The target is a HEAT repeat protein from Shinella.

Target sequence: MNRSYWSRPVTFETTTLGVYRTISSTAEAARVLLDDWPVDEGAAWSVAQQKCLVALEGGIDHEEARQAFLKAAEEAGVFVRDS

Starting antibody Fv, with each chain numbered sequentially: VH: EVQLVESGGGLVQPGGSLRLSCAASGFTFSDYDMNWVRQAPGKGLEWVGEIRSEANFYTTHYAESVKGRFTISRDDSKNSLYLQMNSLKTEDTAVYYCARGVSEINENGYLVFYFDPWGQGTTVTVSS VL: DIVMTQTPLSLSVTPGQPASISCKSSQSITENDELNMLNWVLQKPGQSPQRLIYEASNRHSGVPDRFSGSGSGTDFTLKISRVEAEDVGVYYCMQYKDDITFGQGTKLEIK

In silico complex, binder last:
Amino acid sequence: MNRSYWSRPVTFETTTLGVYRTISSTAEAARVLLDDWPVDEGAAWSVAQQKCLVALEGGIDHEEARQAFLKAAEEAGVFVRDS
Amino acid sequence: EVQLVESGGGLVQPGGSLRLSCAASGFTFSDYDMNWVRQAPGKGLEWVGEIRSEANFYTTHYAESVKGRFTISRDDSKNSLYLQMNSLKTEDTAVYYCARGVSEINENGYLVFYFDPWGQGTTVTVSS
Amino acid sequence: DIVMTQTPLSLSVTPGQPASISCKSSQSITENDELNMLNWVLQKPGQSPQRLIYEASNRHSGVPDRFSGSGSGTDFTLKISRVEAEDVGVYYCMQYKDDITFGQGTKLEIK
Repeated sequence: MNRSYWSRPVTFETTTLGVYRTISSTAEAARVLLDDWPVDEGAAWSVAQQKCLVALEGGIDHEEARQAFLKAAEEAGVFVRDS
Repeated sequence: EVQLVESGGGLVQPGGSLRLSCAASGFTFSDYDMNWVRQAPGKGLEWVGEIRSEANFYTTHYAESVKGRFTISRDDSKNSLYLQMNSLKTEDTAVYYCARGVSEINENGYLVFYFDPWGQGTTVTVSS
Repeated sequence: DIVMTQTPLSLSVTPGQPASISCKSSQSITENDELNMLNWVLQKPGQSPQRLIYEASNRHSGVPDRFSGSGSGTDFTLKISRVEAEDVGVYYCMQYKDDITFGQGTKLEIK
């Protein structure tokens, strides 16, 4: 995996109310979806995990993974402040 | 003042191992990504790799030339960055710098990245 | 890897005269015509590298205004309007779009 960062970071509210986090890479997004997500189900959540894996392997653009993460956040009710 | 001090350089034979350290002070170490950059004698700068902050899961990335041989780690309780170098080659001979990776979001929402500061460097010589 | 090519590799300048250094990337390092993922770094003789310019054209704090950067896409330029003795050293361009790579460096000397 090479170092490849999102040119537009995503800032979102964590599972702790009022606590915000900024991520700027597909690798970080994959870890958030796995370890720090408020649900463990959902169509958009599953798509985001898959797109993150494919992007990390070089199969799709990292922006596609970023967009899939944003859809998963919308699905899960995760508030996104900046994106 | 923000300061980075590398140590652990020395002479080693090809195929050997060496571990470099970088001691940080003057800033909250756990908040920052950390990098290694090297410079072979009389040559230019070459990025070696990075380790991200705790908030970014300590993920690591490496230049192709060192993948599988070098491992970057950190100990935030000691404000320290490490580079474990295995299977050393003569081509690894260089001054090794640690550098703090600074990421900022500009007024247009884009990630801006640069190194600041750099340490003084520690010399690694790989020779038979 | 994105290859960064600097020209010239060496230049010798009379004090008070301008200097210009070109940096070209093997692919565009500009996002949406808005973000240039290009920095300039200076290494003075016997010193470690230090920051100089970020986002192709923005001087870091403490950098004299005789330094200016410009360019986009694949073509970038660093200019020094009036070279001083303290400007001697090696100038590197650096991209961070895909991994991190540096140009070969341009050595600036006073003649």

Every structure and binding outcome here comes from prediction, and nothing has been measured.

## Mutant 1

Q: What do heavy R52K, A55L and S103Q, with light K97Y, do to the starting design?

A: They give a predicted gain, and this mutant becomes the parent. Heavy L55 reaches target E28 and makes a backbone hydrogen bond to target R31, while heavy Q103 meets target Y5. Light Y97 lies against target R3, replacing a positive charge near that arginine. Together these may outweigh the lost salt bridge from heavy R52 to target E28.

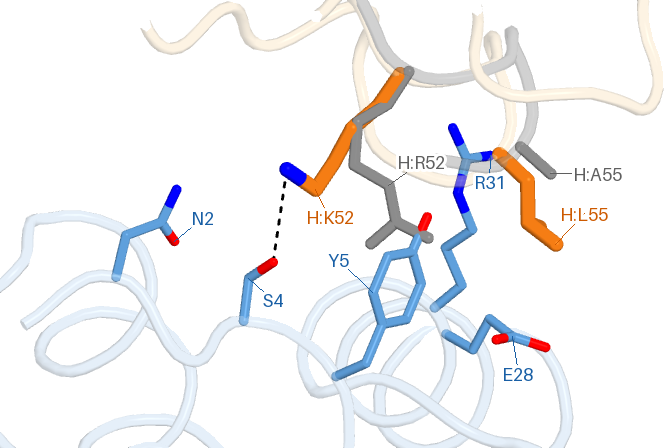
Heavy R52K and A55L near target Y5, E28 and R31, with the old binder overlaid on the new pose, old side chains gray, new ones orange and target residues blue. The close-ups each come from a single predicted structure, whose polar contacts are dashed; the description keeps to bonds found in a majority of the models.

## Mutant 2

Q: How does the parent respond to heavy K52F, L55A and Q103S, plus light E31Y?

A: Computed binding goes down. The shortened heavy side chains at 55 and 103 only graze the target. Light Y31 finds a hydrogen bond to target E63, but lacks the charge that paired with target R3.

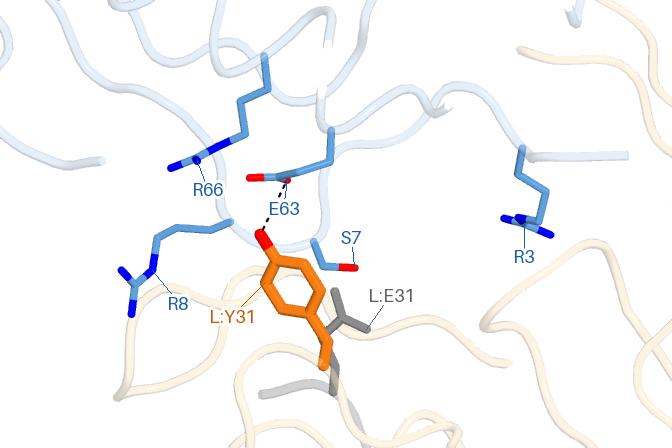
Light E31Y beside target R3, S7, R8 and E63.

## Mutant 3

Q: What follows from heavy D33G, L55V, N56T and L111Y?

A: A large predicted loss follows. In the parent, heavy D33, N56 and L111 all engage target Y5, so its surroundings may be disrupted. The mutant cannot be placed reliably, leaving its contacts unknown.

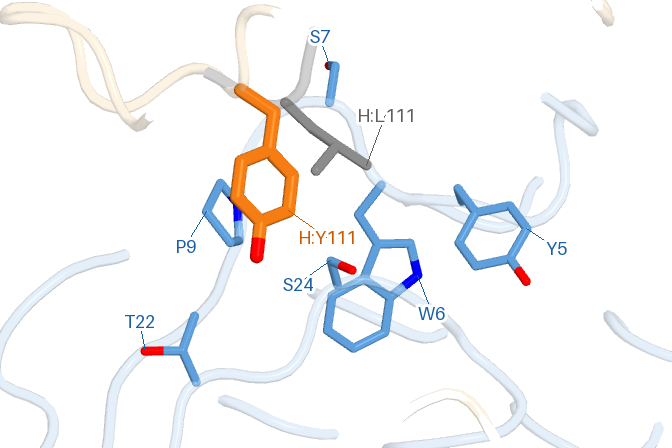
Heavy L111Y among target Y5, S7, P9 and S24.

## Mutant 4

Q: Where do heavy S53N, E54D, N108G and F113Q leave the design?

A: It scores above the parent, and all four substitutions carry forward. Heavy D54 and G108 keep their hydrogen bonds to target R31 and R8, respectively, as backbone bonds often can when side chains change. The contacts do not explain the gain: heavy 54 loses its salt bridge in this model, and heavy Q113 merely brushes target Y5.

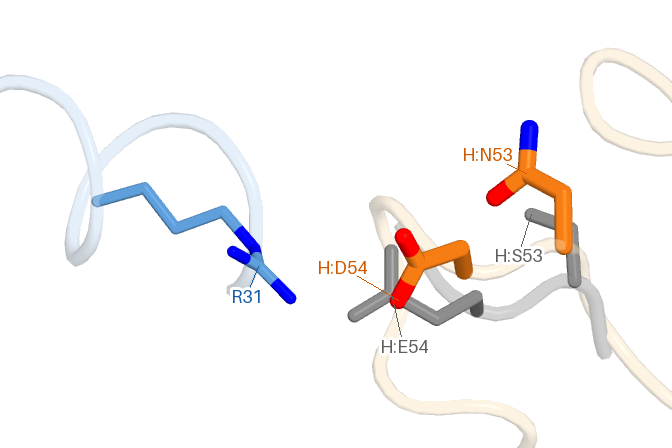
Heavy E54D and S53N with target R31.

## Mutant 5

Q: What happens with heavy D33E, N56Y and Y110M, plus light E31L?

A: They are predicted to destabilize the complex severely. No trustworthy pose emerges, so any cause is an inference. Leucine cannot reproduce the salt bridge from light E31 to target R3, and tyrosine may be too bulky where heavy N56 bonds to target S25.

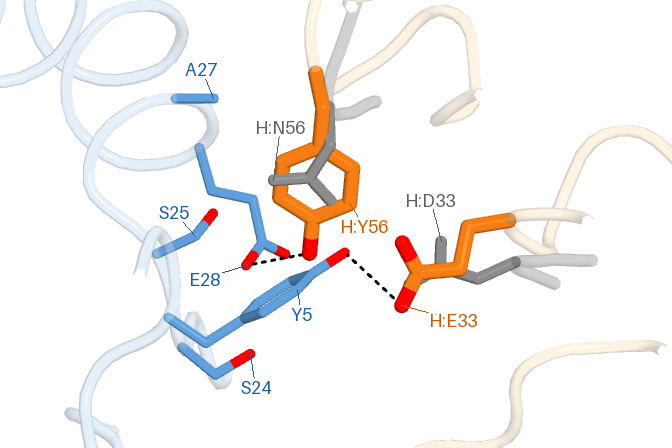
Heavy N56Y and D33E near target Y5, S25 and A27.

## Mutant 6

Q: How do heavy L55I, G109L and L111D fare alongside light E34Q?

A: Computed binding drops sharply, and the binder's placement is uncertain. Heavy L111 normally nestles among target Y5, S7, P9 and S24. Burying a charged aspartate there is probably costly, although the other substitutions may contribute.

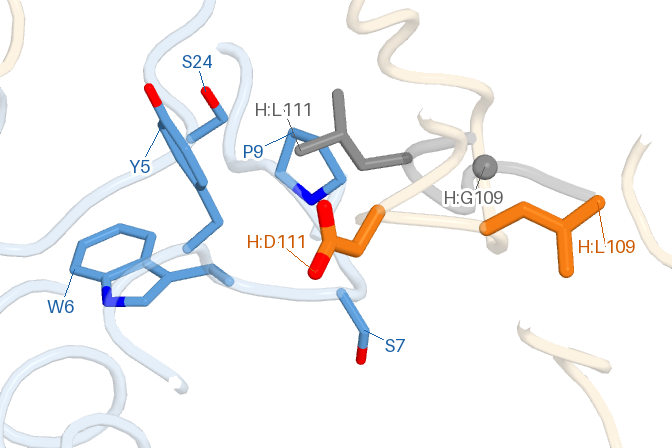
Heavy L111D and G109L, overlaid on the parent's pose, near target Y5, S7 and P9.

## Mutant 7

Q: What is the effect of heavy F57Y and Q103Y with light E34Q and D98F?

A: The mutant scores far below the parent. Light F98 still touches the target's N-terminus, but its ring cannot supply the aspartate's hydrogen bond to the backbone of target N2. Heavy Y57 gains a bond to target R31 as heavy L55 loses its own. These changes only partly explain so large a loss.

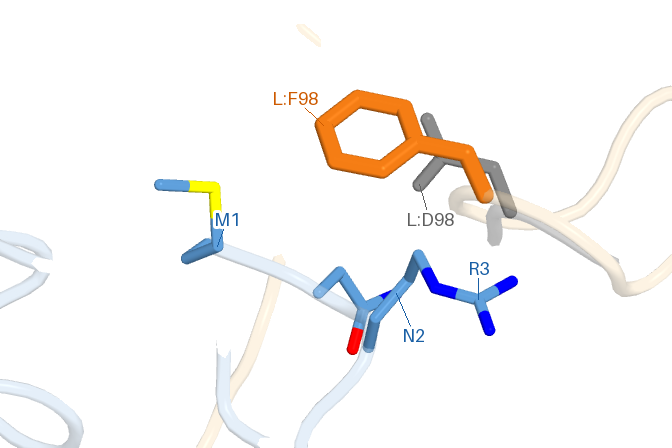
Light D98F beside target M1, N2 and R3.

## Mutant 8

Q: What comes of pairing heavy N56K with light D98W?

A: The pair is predicted to diminish binding greatly. Both new side chains touch the target, but heavy 56 gives up its hydrogen bond to target S25, and light 98 its bond to the backbone of target N2. Bulk seems a poor replacement for short, well-placed polar groups.

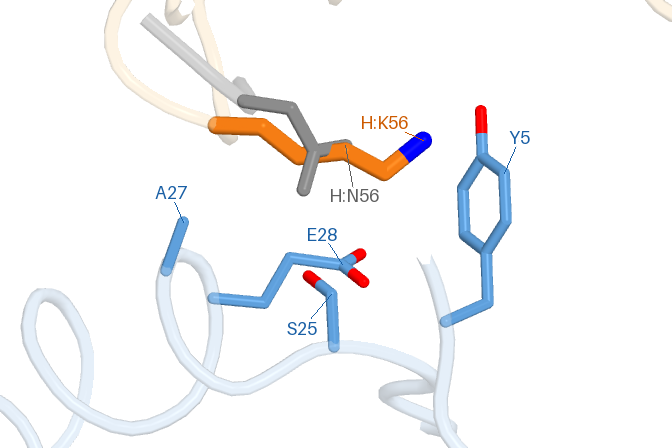
Heavy N56K near target Y5, S25, A27 and E28.

## Mutant 9

Q: How does a mutant with heavy K52F, Q103L, L111I and Q113H compare?

A: It shows a large predicted loss. Heavy I111 keeps the backbone bond to target S7 but leaves target Y5, perhaps because isoleucine branches closer to the backbone than leucine. Light Y97, though unchanged, also loses its hold on target R3.

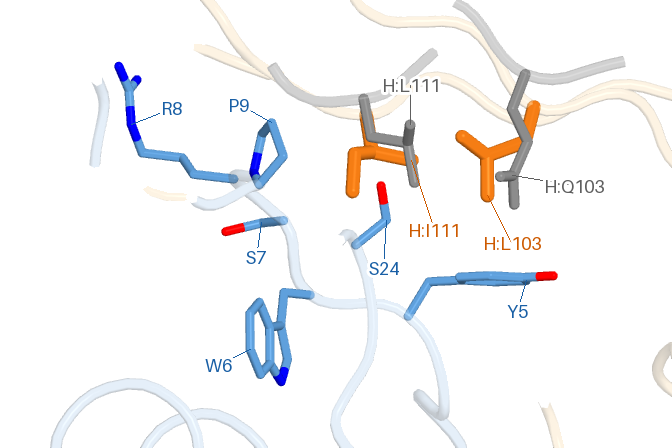
Heavy L111I and Q103L around target Y5, S7 and P9.

## Mutant 10

Q: What if heavy D54L and L111S are combined with light E31N and Y97F?

A: Computed binding falls steeply. Heavy S111 retains the backbone bond to target S7 but no longer reaches target Y5, P9 or S24. Light N31 and F97 both let go of target R3, and a new salt bridge to it from heavy E50 apparently cannot compensate.

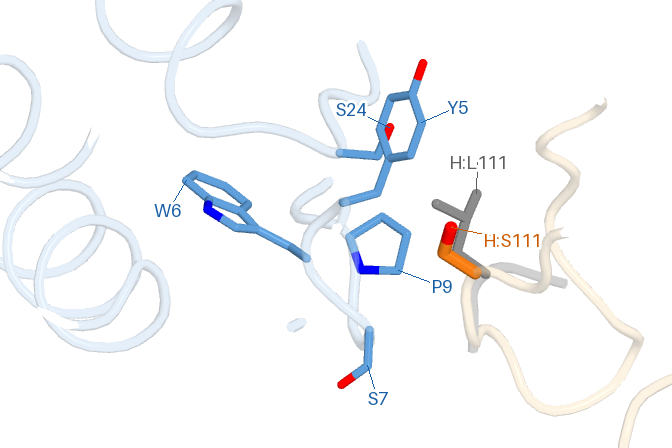
Heavy L111S with target Y5, S7, P9 and S24.

## Mutant 11

Q: What do heavy K52Q, L55G, Q103G and Q113F bring?

A: They bring a predicted loss. Glycine has no side chain to fill the space, so heavy 55 only skims target E28 and heavy 103 leaves target Y5. That plausibly costs more than heavy Q52 earns by bonding to the backbone of target R3.

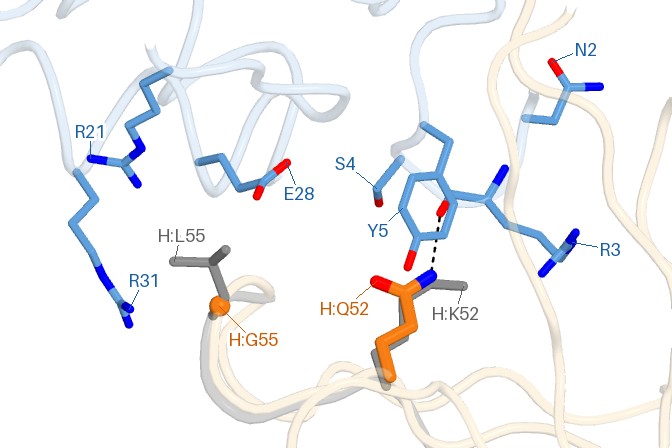
Heavy K52Q and L55G near target R3, Y5, E28 and R31.

## Mutant 12

Q: How do heavy G109A and light Y97R affect the complex?

A: They are predicted to destabilize it. Heavy 109 stays at the fringe of the interface, so the likelier cause is light R97. It sets a positive charge beside positive target R3, where tyrosine offers close contact and a backbone hydrogen bond.

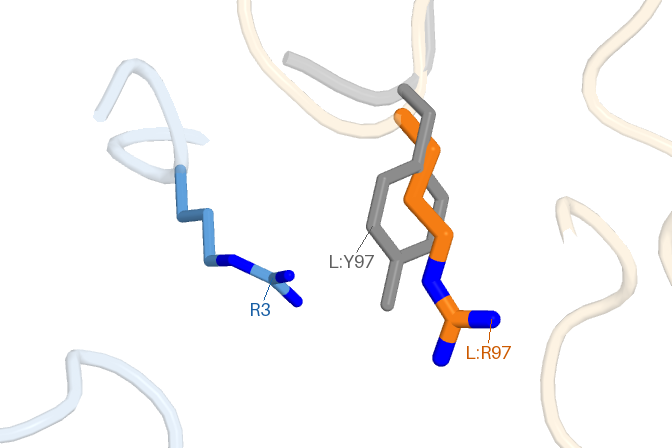
Light Y97R beside target R3.

## Mutant 13

Q: What happens when heavy D54E, L55A and Q113F, with light Y97K, restore starting residues?

A: The result scores below the parent. Heavy A55 loses the leucine's hold on target E28 and R31. Light K97 no longer engages target R3, and the salt bridge from light E31 to that arginine disappears too, again suggesting that positive charge suits light 97 poorly.

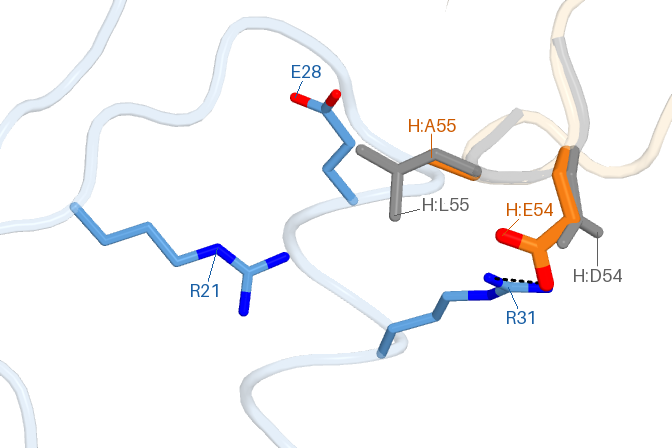
Heavy L55A and D54E near target E28 and R31.

## Mutant 14

Q: What results from heavy G101Y together with light L35F?

A: They are predicted to boost binding, making this the new parent. Neither new residue touches the target consistently, and heavy L111 even loses some contact with target S7, so the interface offers no explanation. The rings might brace the binder's own loops, but that is conjecture.

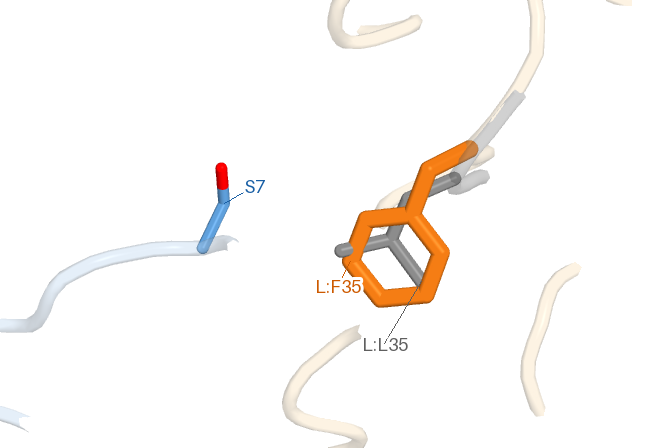
Light L35F with target S7.

## Mutant 15

Q: How does this parent take heavy D33Y, K52T, G109F and Y110L?

A: Computed binding declines. Heavy F109 spreads onto target P9, V10, D82 and S83, but heavy 33 and 52 release target Y5, and heavy N56 and Q103 no longer press against it. New surface at the edge seems not to repay a looser grip on this tyrosine.

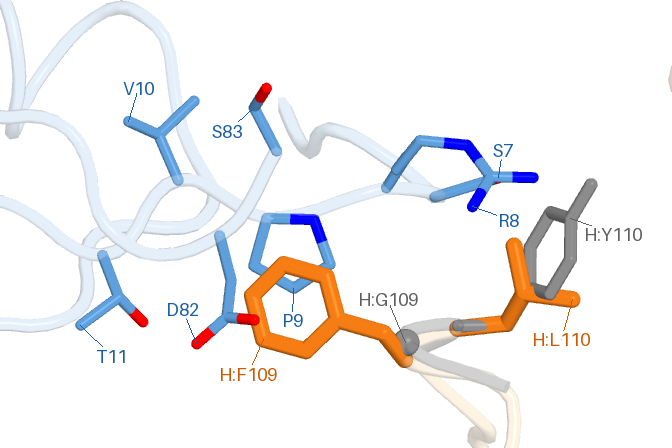
Heavy G109F and Y110L near target R8, P9, V10, D82 and S83.

## Mutant 16

Q: What about heavy L55A with light E31H, H60F and D99L?

A: This set gives a predicted loss. Alanine at heavy 55 again falls short of the target helix, and light H31 offers target R3 a hydrogen bond in place of a salt bridge. The added contact between light L99 and target N2 appears insufficient to offset them.

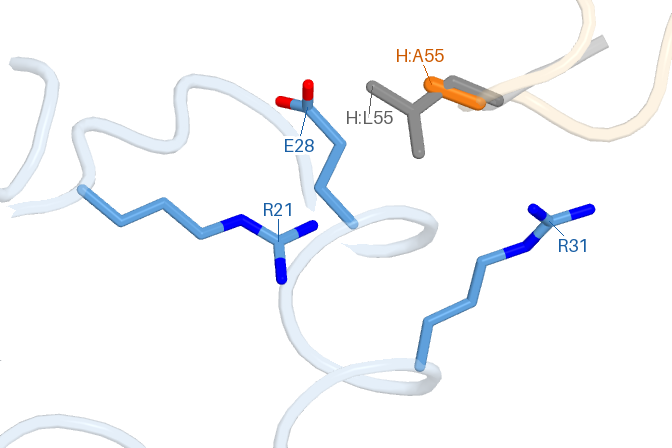
Heavy L55A near target R21, E28 and R31.

## Mutant 17

Q: Where do heavy K52F, D54L and L55G, plus light D99Y, lead?

A: The mutant scores far below the parent. Heavy L54 loses the backbone bond and salt bridge that aspartate makes to target R31 in this parent, and heavy G55 no longer rests on target E28. Light Y99 reaches target R3 while light Y97 and D98 stop leaning on it, suggesting that the new ring displaces its neighbors.

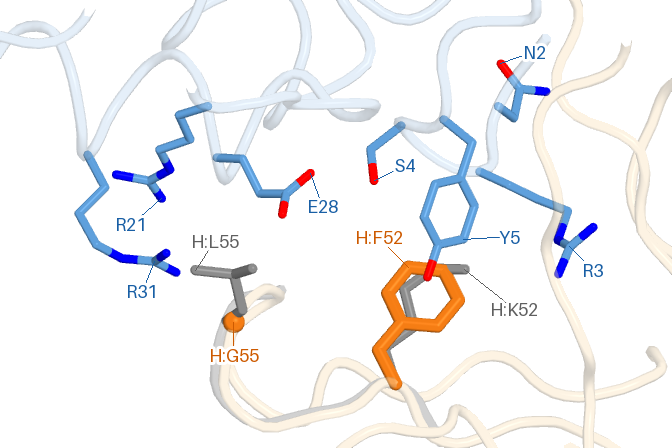
Heavy L55G and K52F near target Y5, E28 and R31.

## Mutant 18

Q: What do heavy E50H, Y110Q and Q113I do alongside light E34W?

A: They are predicted to diminish binding sharply. Heavy H50 loses the hydrogen bond to target N2, and heavy Q110 only brushes target S7 and R8, which the broad tyrosine ring covers in the parent. Closer contact between heavy I113 and target Y5 apparently cannot make up the difference.

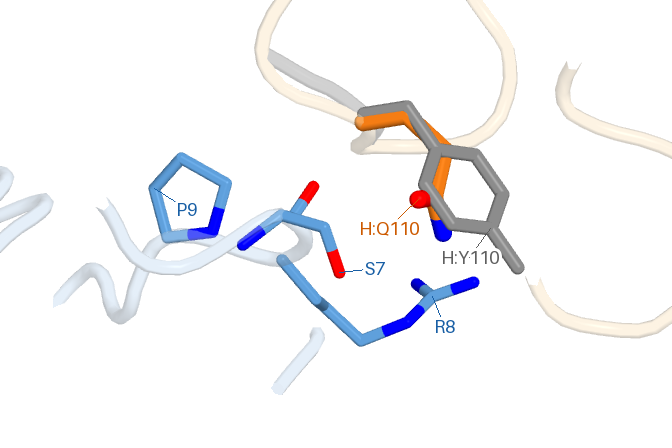
Heavy Y110Q beside target S7, R8 and P9.

## The final design

Mutant 14 is the overall best, with a large predicted gain over the start. It carries heavy R52K, S53N, E54D, A55L, G101Y, S103Q, N108G and F113Q, with light L35F and K97Y.

Final sequence: VH: EVQLVESGGGLVQPGGSLRLSCAASGFTFSDYDMNWVRQAPGKGLEWVGEIKNDLNFYTTHYAESVKGRFTISRDDSKNSLYLQMNSLKTEDTAVYYCARYVQEINEGGYLVQYFDPWGQGTTVTVSS VL: DIVMTQTPLSLSVTPGQPASISCKSSQSITENDEFNMLNWVLQKPGQSPQRLIYEASNRHSGVPDRFSGSGSGTDFTLKISRVEAEDVGVYYCMQYYDDITFGQGTKLEIK

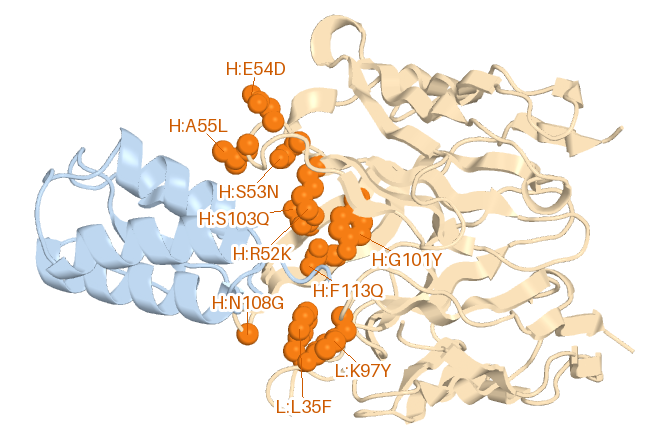
The final complex, with the target pale blue, the binder pale orange and side chains that differ from the start as orange spheres.

## What this target wants

The predictions favor a binder that holds both the target's N-terminal loop, M1 to P9, and its helix at A27, E28 and R31. Because substitutions always come in groups, each position's preference is an inference.

Around target Y5, the models favor short hydrogen-bonding side chains at heavy D33 and N56, supported by the longer heavy K52 and Q103. Heavy 111 suits leucine, which touches target Y5, P9 and S24 while its backbone bonds to target S7. Every mutant replacing it shows a large predicted loss. Next door, the aromatic heavy Y110 covers target S7 and R8.

Near target N2 and R3, the favored residues are the acidic light E31, light D98 and heavy E50, with tyrosine at light 97. At the helix, they are leucine at heavy 55, flanked by the acidic heavy D54 and aromatic heavy F57.

The predictions argue against shrinking heavy 55, reshaping heavy 111, putting positive charge at light 97, removing the acid at light 31, or trading the hydrogen bonds of heavy 33, heavy 56 and light 98 for bulk.